# Fitting a nanobody to a pentapeptide repeat protein

An aspartate on a target loop takes hydrogen bonds from both the backbone and the side chains of our starting nanobody. It belongs to a pentapeptide repeat-containing protein from Candidatus Uhrbacteria. All structures and binding effects described here are computed, not measured.

Target: MAGGSVHLRSFSDCRFVRCIFSGCDLTGSTFSDCTFEQCDLSGVKLVDCGLRQVRFVRSKLLGVDFTRCTINFFALSFDDCLVESCNFSGLPMKGTKFLDSIVRECVFGRTNLSKSSFERTDLSDSVFHDANLSEADFSRAKNYAICPTTNKVAKAKFSLPEAVSLLRGLDIELE

Starting nanobody: EVQLVESGGGVVQPGGSLRLSCVASRINLSTYFMAWYRQTPGNQRDWLATIFLSDSTDYADSVKGRFTVSRDNAKNTVYLQMNSLRPEDTALYYCRDEFSEYWGQGTLVTVSS

This is the structural model for those sequences.
């Protein structure tokens, strides 16, 4: 179904396994309690799409704009996924899990990620600006660049030595 | 342009072992879902094993317990350790990215007494 269209469809409790959705137009569709396992969702169009308790497992998502999704009951998770060049700005993502994943070149502008998890996740070139990361778990995460003065990081969990990167951008000298 | 080079094939006796290698250039294998397939003459390619980003693995029932896929990201290489080989394992073996349609030349494994 690569490059095809799925409009105004409702999927509930579906498990998509080894499916190729790359470039697919999912405008107006809703996915509730669905799992995408070993799927390619690169370049999917999500205008007015509902993602309500959707799990991505061992899947590839390149260049996906989530900002056009409906926000009612918006909830995702990612486990062992490649998430690259995706936009999550402005989304209600409290408690969202990005576990054992590569999340690179993604944008989290004004995103609510309180109590989220990025455990064991590579965050190369991902941007956090004005994001709420309060109580988020970055245990064993790597390659992040998070400015603690422009993002809320109260009680967020970080591992040494990677946590030294939080000092990047401050006009200080480290020995 | 991605290049994947399979090697390590050869002739072995039943019950023997071989380790296949898949070396990549121009890509970083750490961001790819790498798989092994095999093909006998006149048949479609059969999936054998996949290694995922977290190094978790999945295997076809026909090889589970006998074959182990692994990778070494520092060497940009994926391996297939094949143990307890049987004559029906005789085939041309390929590695590839699970989401690509590219196929290399493969490496031949012959299991015969």
């Amino acid at each position: 179904m690569a490059g095809g269209s799925v409009h105004l469809r409702s999927f509930s409790d579906c498990r998509f396994v080894r499916c190729i959705f790359s470039g697919c137009d999912l405008t107006g569709s809703t996915f509730s309690d669905c799992t995408f396992e070993q799927c390619d969702l690169s370049g999917v169009k999500l205008v007015d799409c509902g993602l309500r308790q959707v799990r991505f497992v061992r899947s590839k998502l390149l260049g996906v704009d989530f900002t056009r999704c409906t926000i009612n009951f918006f909830a995702l998770s990612f486990d062992d996924c490649l998430v690259e060049s995706c936009n999550f700005s402005g989304l209600p993502m409290k408690g969202t899990k990005f576990l054992d994943s590569i999340v690179r070149e993604c944008v989290f502008g004004r995103t609510n990620l309180s109590k989220s998890s990025f455990e064991r996740t590579d965050l190369s070139d991902s941007v956090f600006h004005d994001a709420n990361l309060s109580e988020a778990d970055f245990s064993r995460a790597k390659n992040y660049a998070i400015c603690p003065t422009t993002n809320k990081v109260a009680k967020a969990k970080f591992s040494l030595p990677e946590a030294v990167s939080l000092l990047r951008g401050l006009d200080i000298e480290l020995e | 342009e991605v290049q994947l080079v399979e090697s390590g094939g050869g002739v072995v006796q039943p019950g023997g072992s071989l380790r296949l290698s898949c070396v990549a250039s121009r890509i970083n294998l750490s961001t790819y879902f790498m798989a092994w397939y095999r093909q006998t003459p006149g048949n479609q390619r059969d999936w054998l094993a996949t290694i995922f980003l977290s190094d978790s693995t999945d295997y076809a029932d026909s090889v589970k317990g006998r074959f182990t896929v692994s990778r070494d990201n520092a060497k940009n290489t994926v391996y297939l350790q094949m143990n307890s080989l049987r004559p029906e394992d005789t085939a041309l073996y390929y590695c590839r990215d699970e989401f690509s349609e590219y196929w290399g030349q493969g490496t031949l494994v012959t299991v015969s007494s």

Numbering runs sequentially along each chain. The aspartate, target Asp80, meets the binder's CDR2 loop, while CDR1 reaches target Ile102 and CDR3 lies against target Ile20 and Lys60. Each design makes two swaps in the parent, the best design so far.

## CDR2 and its neighboring loops

What does p.Phe52Leu/p.Ser56Gln do? It is predicted to be very harmful. In the parent, binder Phe52 rests against target Gln38 and Arg58, and binder Ser56 hydrogen-bonds to target Arg58 and Asp80. With the ring and hydroxyl replaced, no reliable binding arrangement emerges.

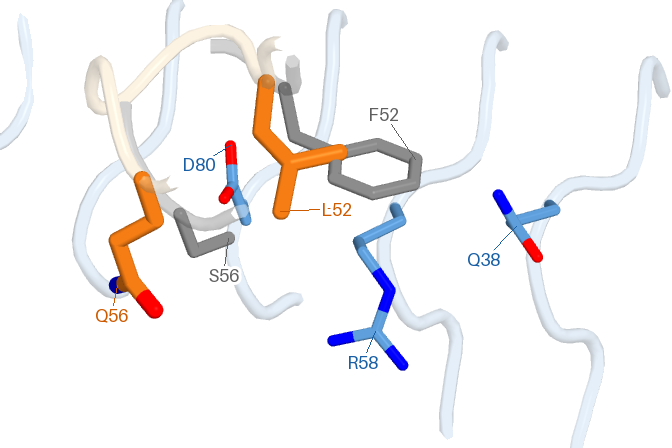
Swaps p.Phe52Leu/p.Ser56Gln, with old side chains gray, new ones orange, and target Gln38, Arg58 and Asp80 blue. Dashes in these pictures mark polar contacts in a single prediction; some don't hold up in repeat predictions, and the text doesn't count them.

How does p.Leu53Phe/p.Phe99Tyr fare? The prediction is strongly harmful. Binder Leu53 normally touches target Asp80, Cys81 and Leu82, while Phe99 in CDR3 nestles among target Ile20, Gln38, Cys39, Asp40 and Lys60. The larger replacements may crowd these spots, but the complex is too uncertain to tell.

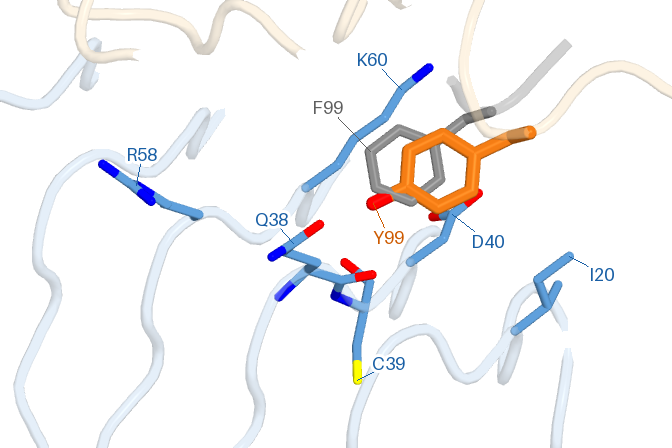
Swap p.Phe99Tyr near target Ile20, Asp40 and Lys60.

What about p.Leu53Thr/p.Ser54Phe? This pair is predicted to be harmful. Binder Thr53 keeps the backbone hydrogen bond to target Asp80, adding bonds to that aspartate and the backbone of target Asp100. Binder Phe54 lies against target Asp100 and Ser101 but forfeits serine's bonds to Asp80. An oily ring may suit this acidic patch poorly.

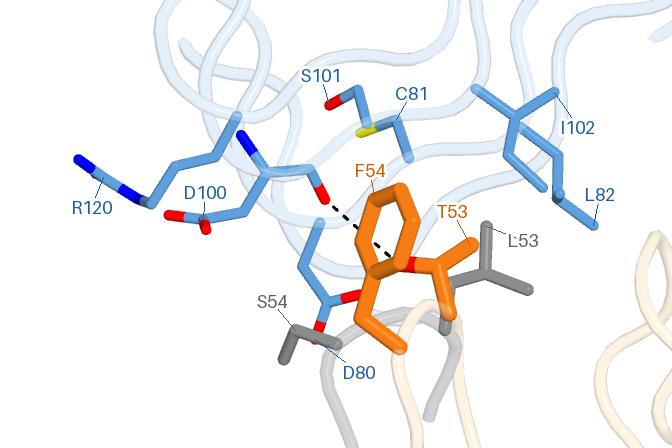
Swaps p.Leu53Thr/p.Ser54Phe near target Asp80, Asp100 and Ser101.

How do the lysines of p.Ser56Lys/p.Phe99Lys compare? They are predicted to be very harmful, leaving no dependable complex. Long positive chains replace the hydroxyl beside target Arg58 and the ring beside target Lys60, so repulsion is plausible.

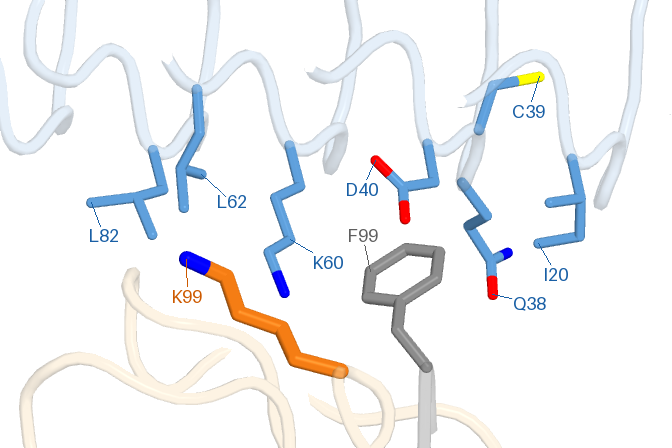
Swap p.Phe99Lys, laid onto the parent's pose, near target Ile20, Asp40 and Lys60.

What follows from p.Phe52Ala/p.Phe99Tyr? A severely harmful effect is predicted, and the binder's placement becomes uncertain. Alanine has little surface to offer target Gln38 and Arg58, while tyrosine adds a hydroxyl to the CDR3 ring. Either could be responsible.

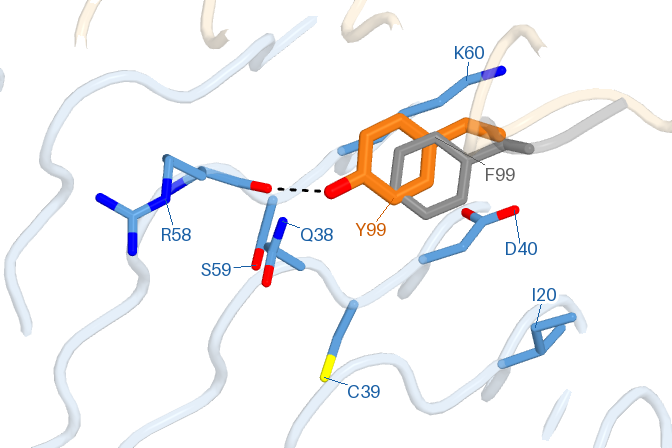
Swap p.Phe99Tyr beside target Gln38, Cys39 and Lys60.

Where does p.Ser30Met/p.Ser54Gly lead? It is predicted to be highly harmful, with no trustworthy arrangement to inspect. In the parent, Ser30 in CDR1 only grazes target Ile102. Glycine at binder position 54 removes a hydroxyl bonded to target Asp80 and may loosen CDR2.

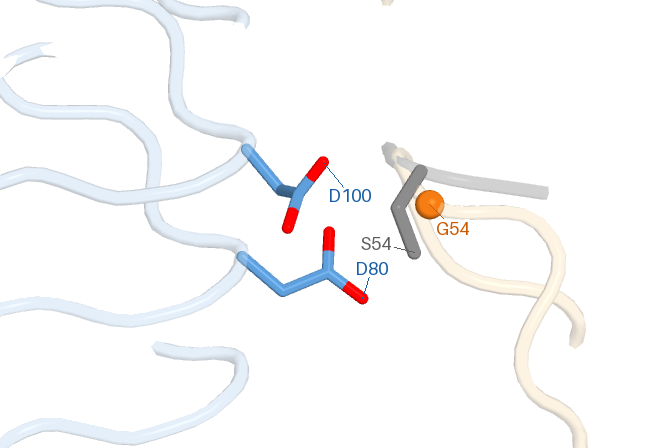
Swap p.Ser54Gly near target Asp80 and Asp100.

## Around target Arg18 and Gln38

What does p.Thr31Gln/p.Glu98Arg bring? It is predicted to be helpful and becomes the parent. Binder Gln31 leans on target Ile102 as threonine does. Binder Arg98 gives up glutamate's salt bridge to target Arg18, but contacts appear elsewhere: binder Phe33 meets target Cys81, framework Trp47 meets target Arg18, and binder Asp58 hydrogen-bonds to target Gln38. A shift in seating may outweigh the lost bridge.

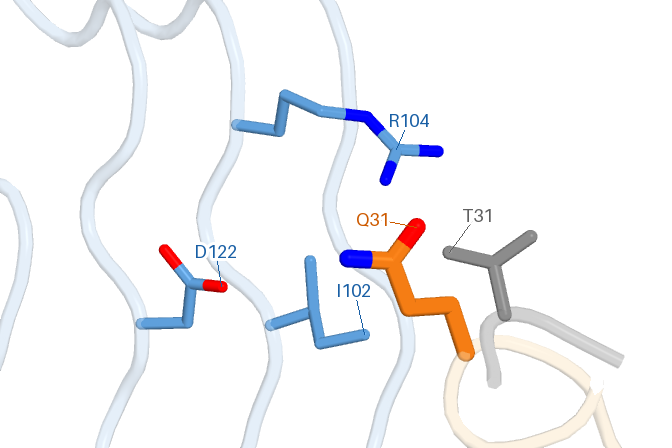
Swap p.Thr31Gln near target Ile102, Arg104 and Asp122.

How does p.Thr57Val/p.Arg98His compare? The predicted effect is harmful. Binder Val57 loses threonine's faint touch on target Arg58, while binder His98 hydrogen-bonds to target Gln38. These contacts do not readily explain the decline.

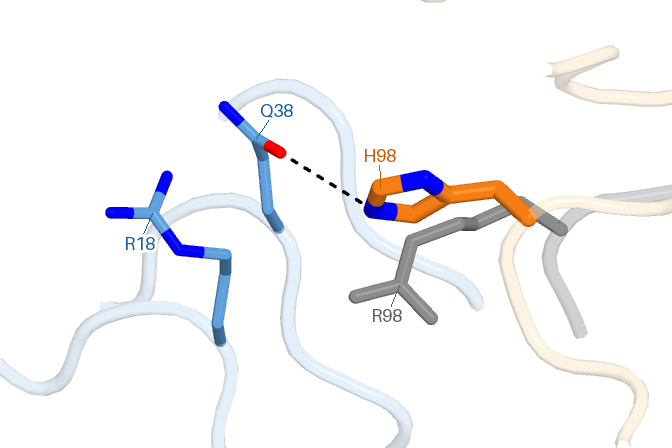
Swap p.Arg98His near target Arg18 and Gln38.

What happens with p.Phe52Tyr/p.Asp58Leu? It is predicted to be very harmful, yielding no convincing complex. Leucine cannot reproduce binder Asp58's salt bridge to target Arg18 or its hydrogen bond to target Gln38. The extra hydroxyl at binder position 52 may also interfere.

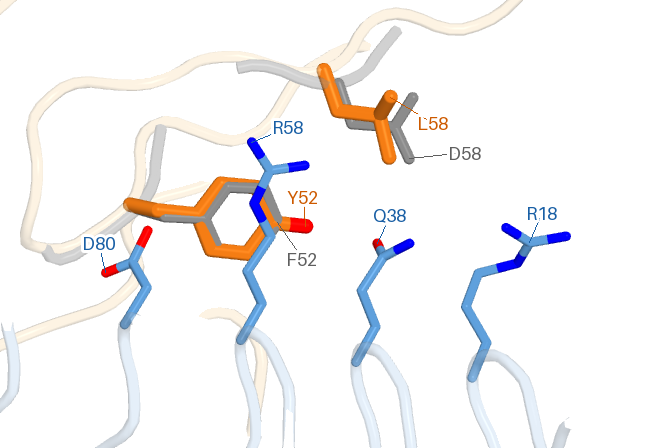
Swaps p.Phe52Tyr/p.Asp58Leu near target Arg18, Gln38 and Arg58.

## CDR1 and its neighboring loops

What comes of p.Leu29Val/p.Ser100Gly? These swaps are predicted to be helpful together, and both carry forward. Neither binder position touches the target steadily, before or after, so contacts offer no explanation. The shapes of CDR1 and CDR3 might matter instead.

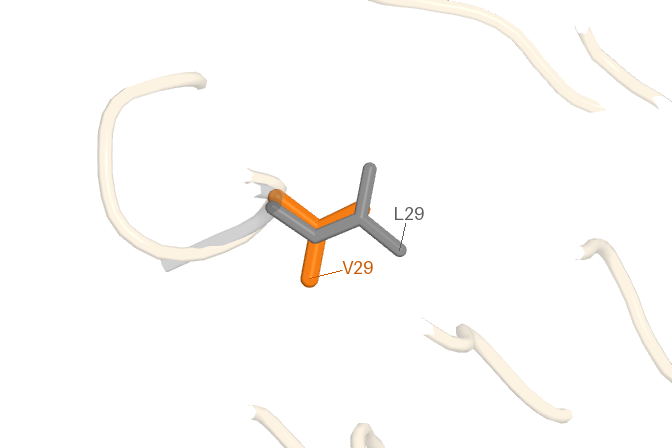
Swap p.Leu29Val, with no target residue close enough to draw.

How does the parent respond to p.Phe33Leu/p.Phe99Tyr? The change is predicted to be severely harmful, and the binder finds no clear position. Binder Phe33 normally spans target Arg58, Ser59 and Cys81, which leucine may cover less well. Every design with binder Tyr99 fares badly, although that swap never appears alone.

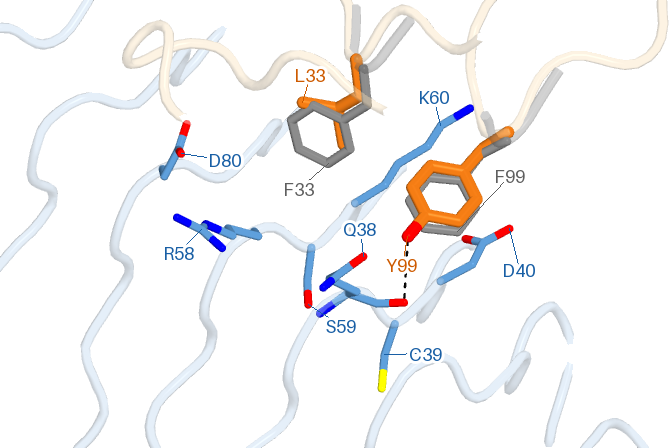
Swaps p.Phe33Leu/p.Phe99Tyr near target Arg58, Ser59 and Lys60.

And p.Tyr32His/p.Ser56Asn? It is predicted to be harmless, about level with the parent, which stays. Binder position 32 trades a glancing contact with target Arg104 for one with Leu82. Binder Asn56 rests on target Arg58 without serine's hydrogen bonds, suggesting those bonds are dispensable.

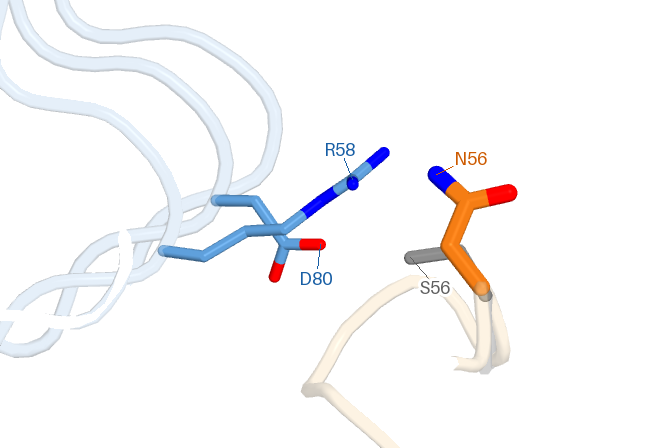
Swap p.Ser56Asn near target Arg58 and Asp80.

What is the effect of p.Gln31Thr/p.Arg98Trp? It is predicted to be harmful. Binder position 31 touches target Ile102 either way. In this parent, binder Arg98 hydrogen-bonds to target Gln38 despite the nearby positive charge of target Arg18. Tryptophan lies against that arginine but lacks the bond, and its effect cannot be separated from threonine's return.

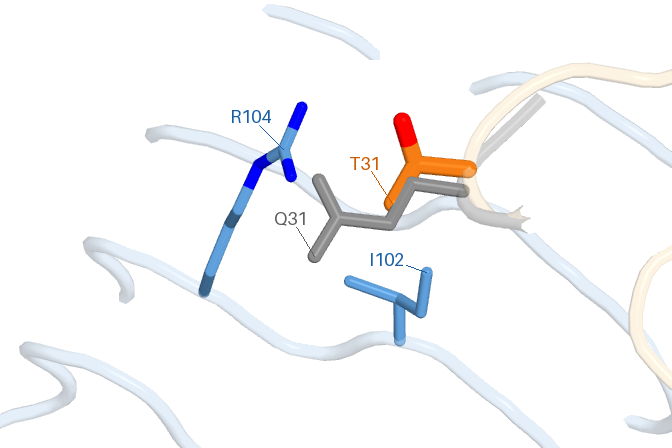
Swap p.Gln31Thr near target Ile102 and Arg104.

How does p.Phe33Arg/p.Phe99Asn turn out? Very harmful, by prediction, with no credible placement. Both binder rings give way to polar groups, probably sacrificing packing, and the new arginine may repel target Arg58.

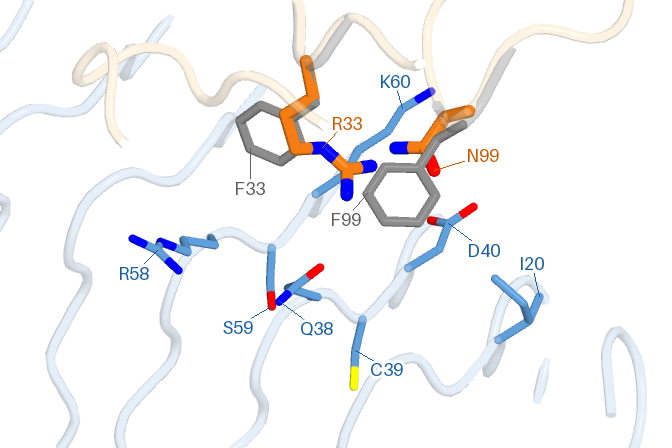
Swaps p.Phe33Arg/p.Phe99Asn, laid onto the parent's pose, near target Ile20, Arg58 and Lys60.

What about p.Ser30Gly/p.Phe99Gln? This design is predicted to be strongly harmful. Binder position 30 has no lasting contact either way. Binder Gln99 still reaches target Asp40 and Lys60 but loses Ile20 and Cys39, suggesting that the ring's nonpolar contacts matter.

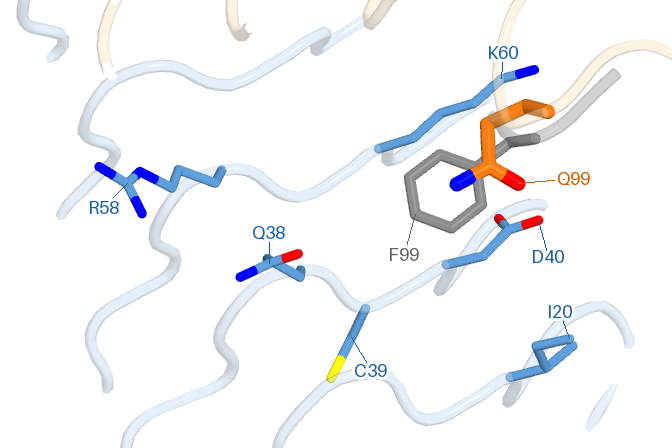
Swap p.Phe99Gln near target Ile20, Cys39, Asp40 and Lys60.

## Around target Asp80

What does p.Tyr32Lys/p.Ser54Lys do? It is predicted to be helpful and becomes the parent. Binder Lys32 merely brushes target Leu82. Binder Lys54 exchanges serine's hydrogen bonds for a salt bridge to target Asp79 and packing against target Asp80 and Asp100. Charge complementarity is a plausible reason, though neither swap is tested alone. Meanwhile, binder Phe33 gains target Leu82, binder Leu53 leaves target Cys81, and binder Ser56 loses its bond to target Asp80.

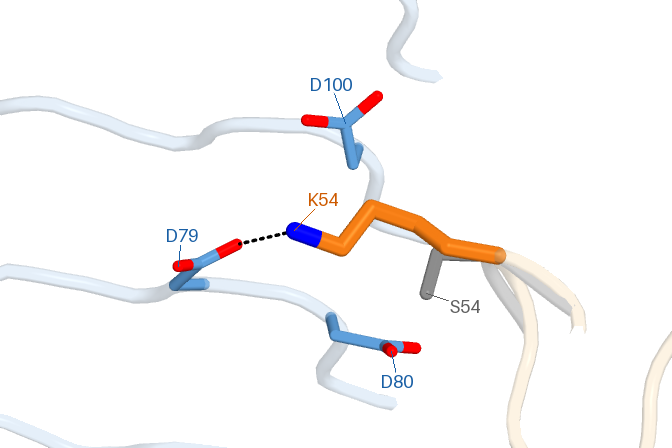
Swap p.Ser54Lys near target Asp79, Asp80 and Asp100.

Where does p.Leu53Pro/p.Tyr59His lead? It is predicted to be very harmful. Proline lacks a backbone amide hydrogen, which may explain why binder position 53 loses its bond to target Asp80. It only skims target Ile102, and binder His59 loses a faint contact with target Arg18. Binder Lys54 reaches the backbone of target Arg120 but abandons its salt bridge.

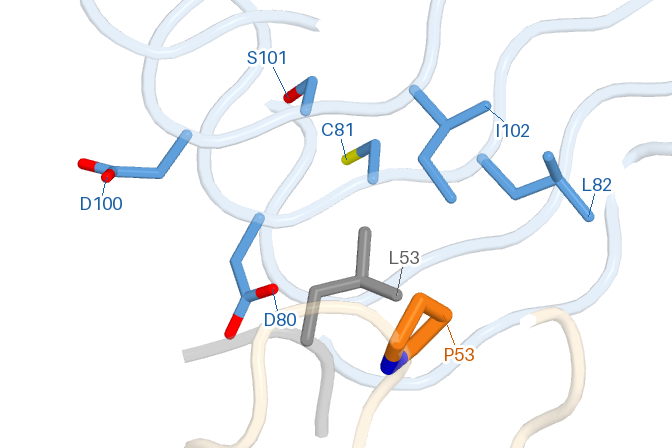
Swap p.Leu53Pro near target Asp80, Leu82 and Ile102.

## The whole interface

The best design carries p.Leu29Val/p.Thr31Gln/p.Tyr32Lys/p.Ser54Lys/p.Glu98Arg/p.Ser100Gly. It is predicted to be far better than the start, with a confidently modelled interface.

Final nanobody: EVQLVESGGGVVQPGGSLRLSCVASRINVSQKFMAWYRQTPGNQRDWLATIFLKDSTDYADSVKGRFTVSRDNAKNTVYLQMNSLRPEDTALYYCRDRFGEYWGQGTLVTVSS

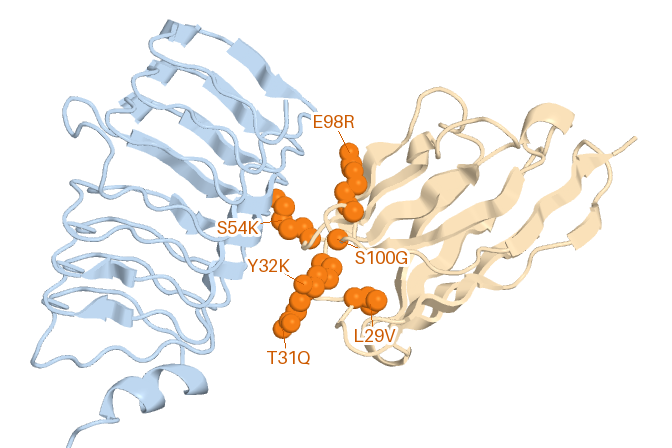
The final complex, with the target pale blue, the binder pale orange, and side chains that differ from the start as orange spheres.

The predictions favor phenylalanines at binder positions 33, 52 and 99, covering the surface around target Ile20, Gln38, Arg58 and Lys60. In CDR2, they favor Leu53 with its backbone bond to target Asp80, a positive Lys54 among the target's aspartates, and an acidic Asp58 facing target Arg18. Binder Gln31 and Arg98 are favored as a pair, as are the smaller Val29 and Gly100, while positions 32 and 56 tolerate some change. Because the swaps come in pairs, individual roles remain inferences, but the predictions argue against shrinking the three rings or making them more polar, putting proline at binder position 53, or removing the charge at binder position 58.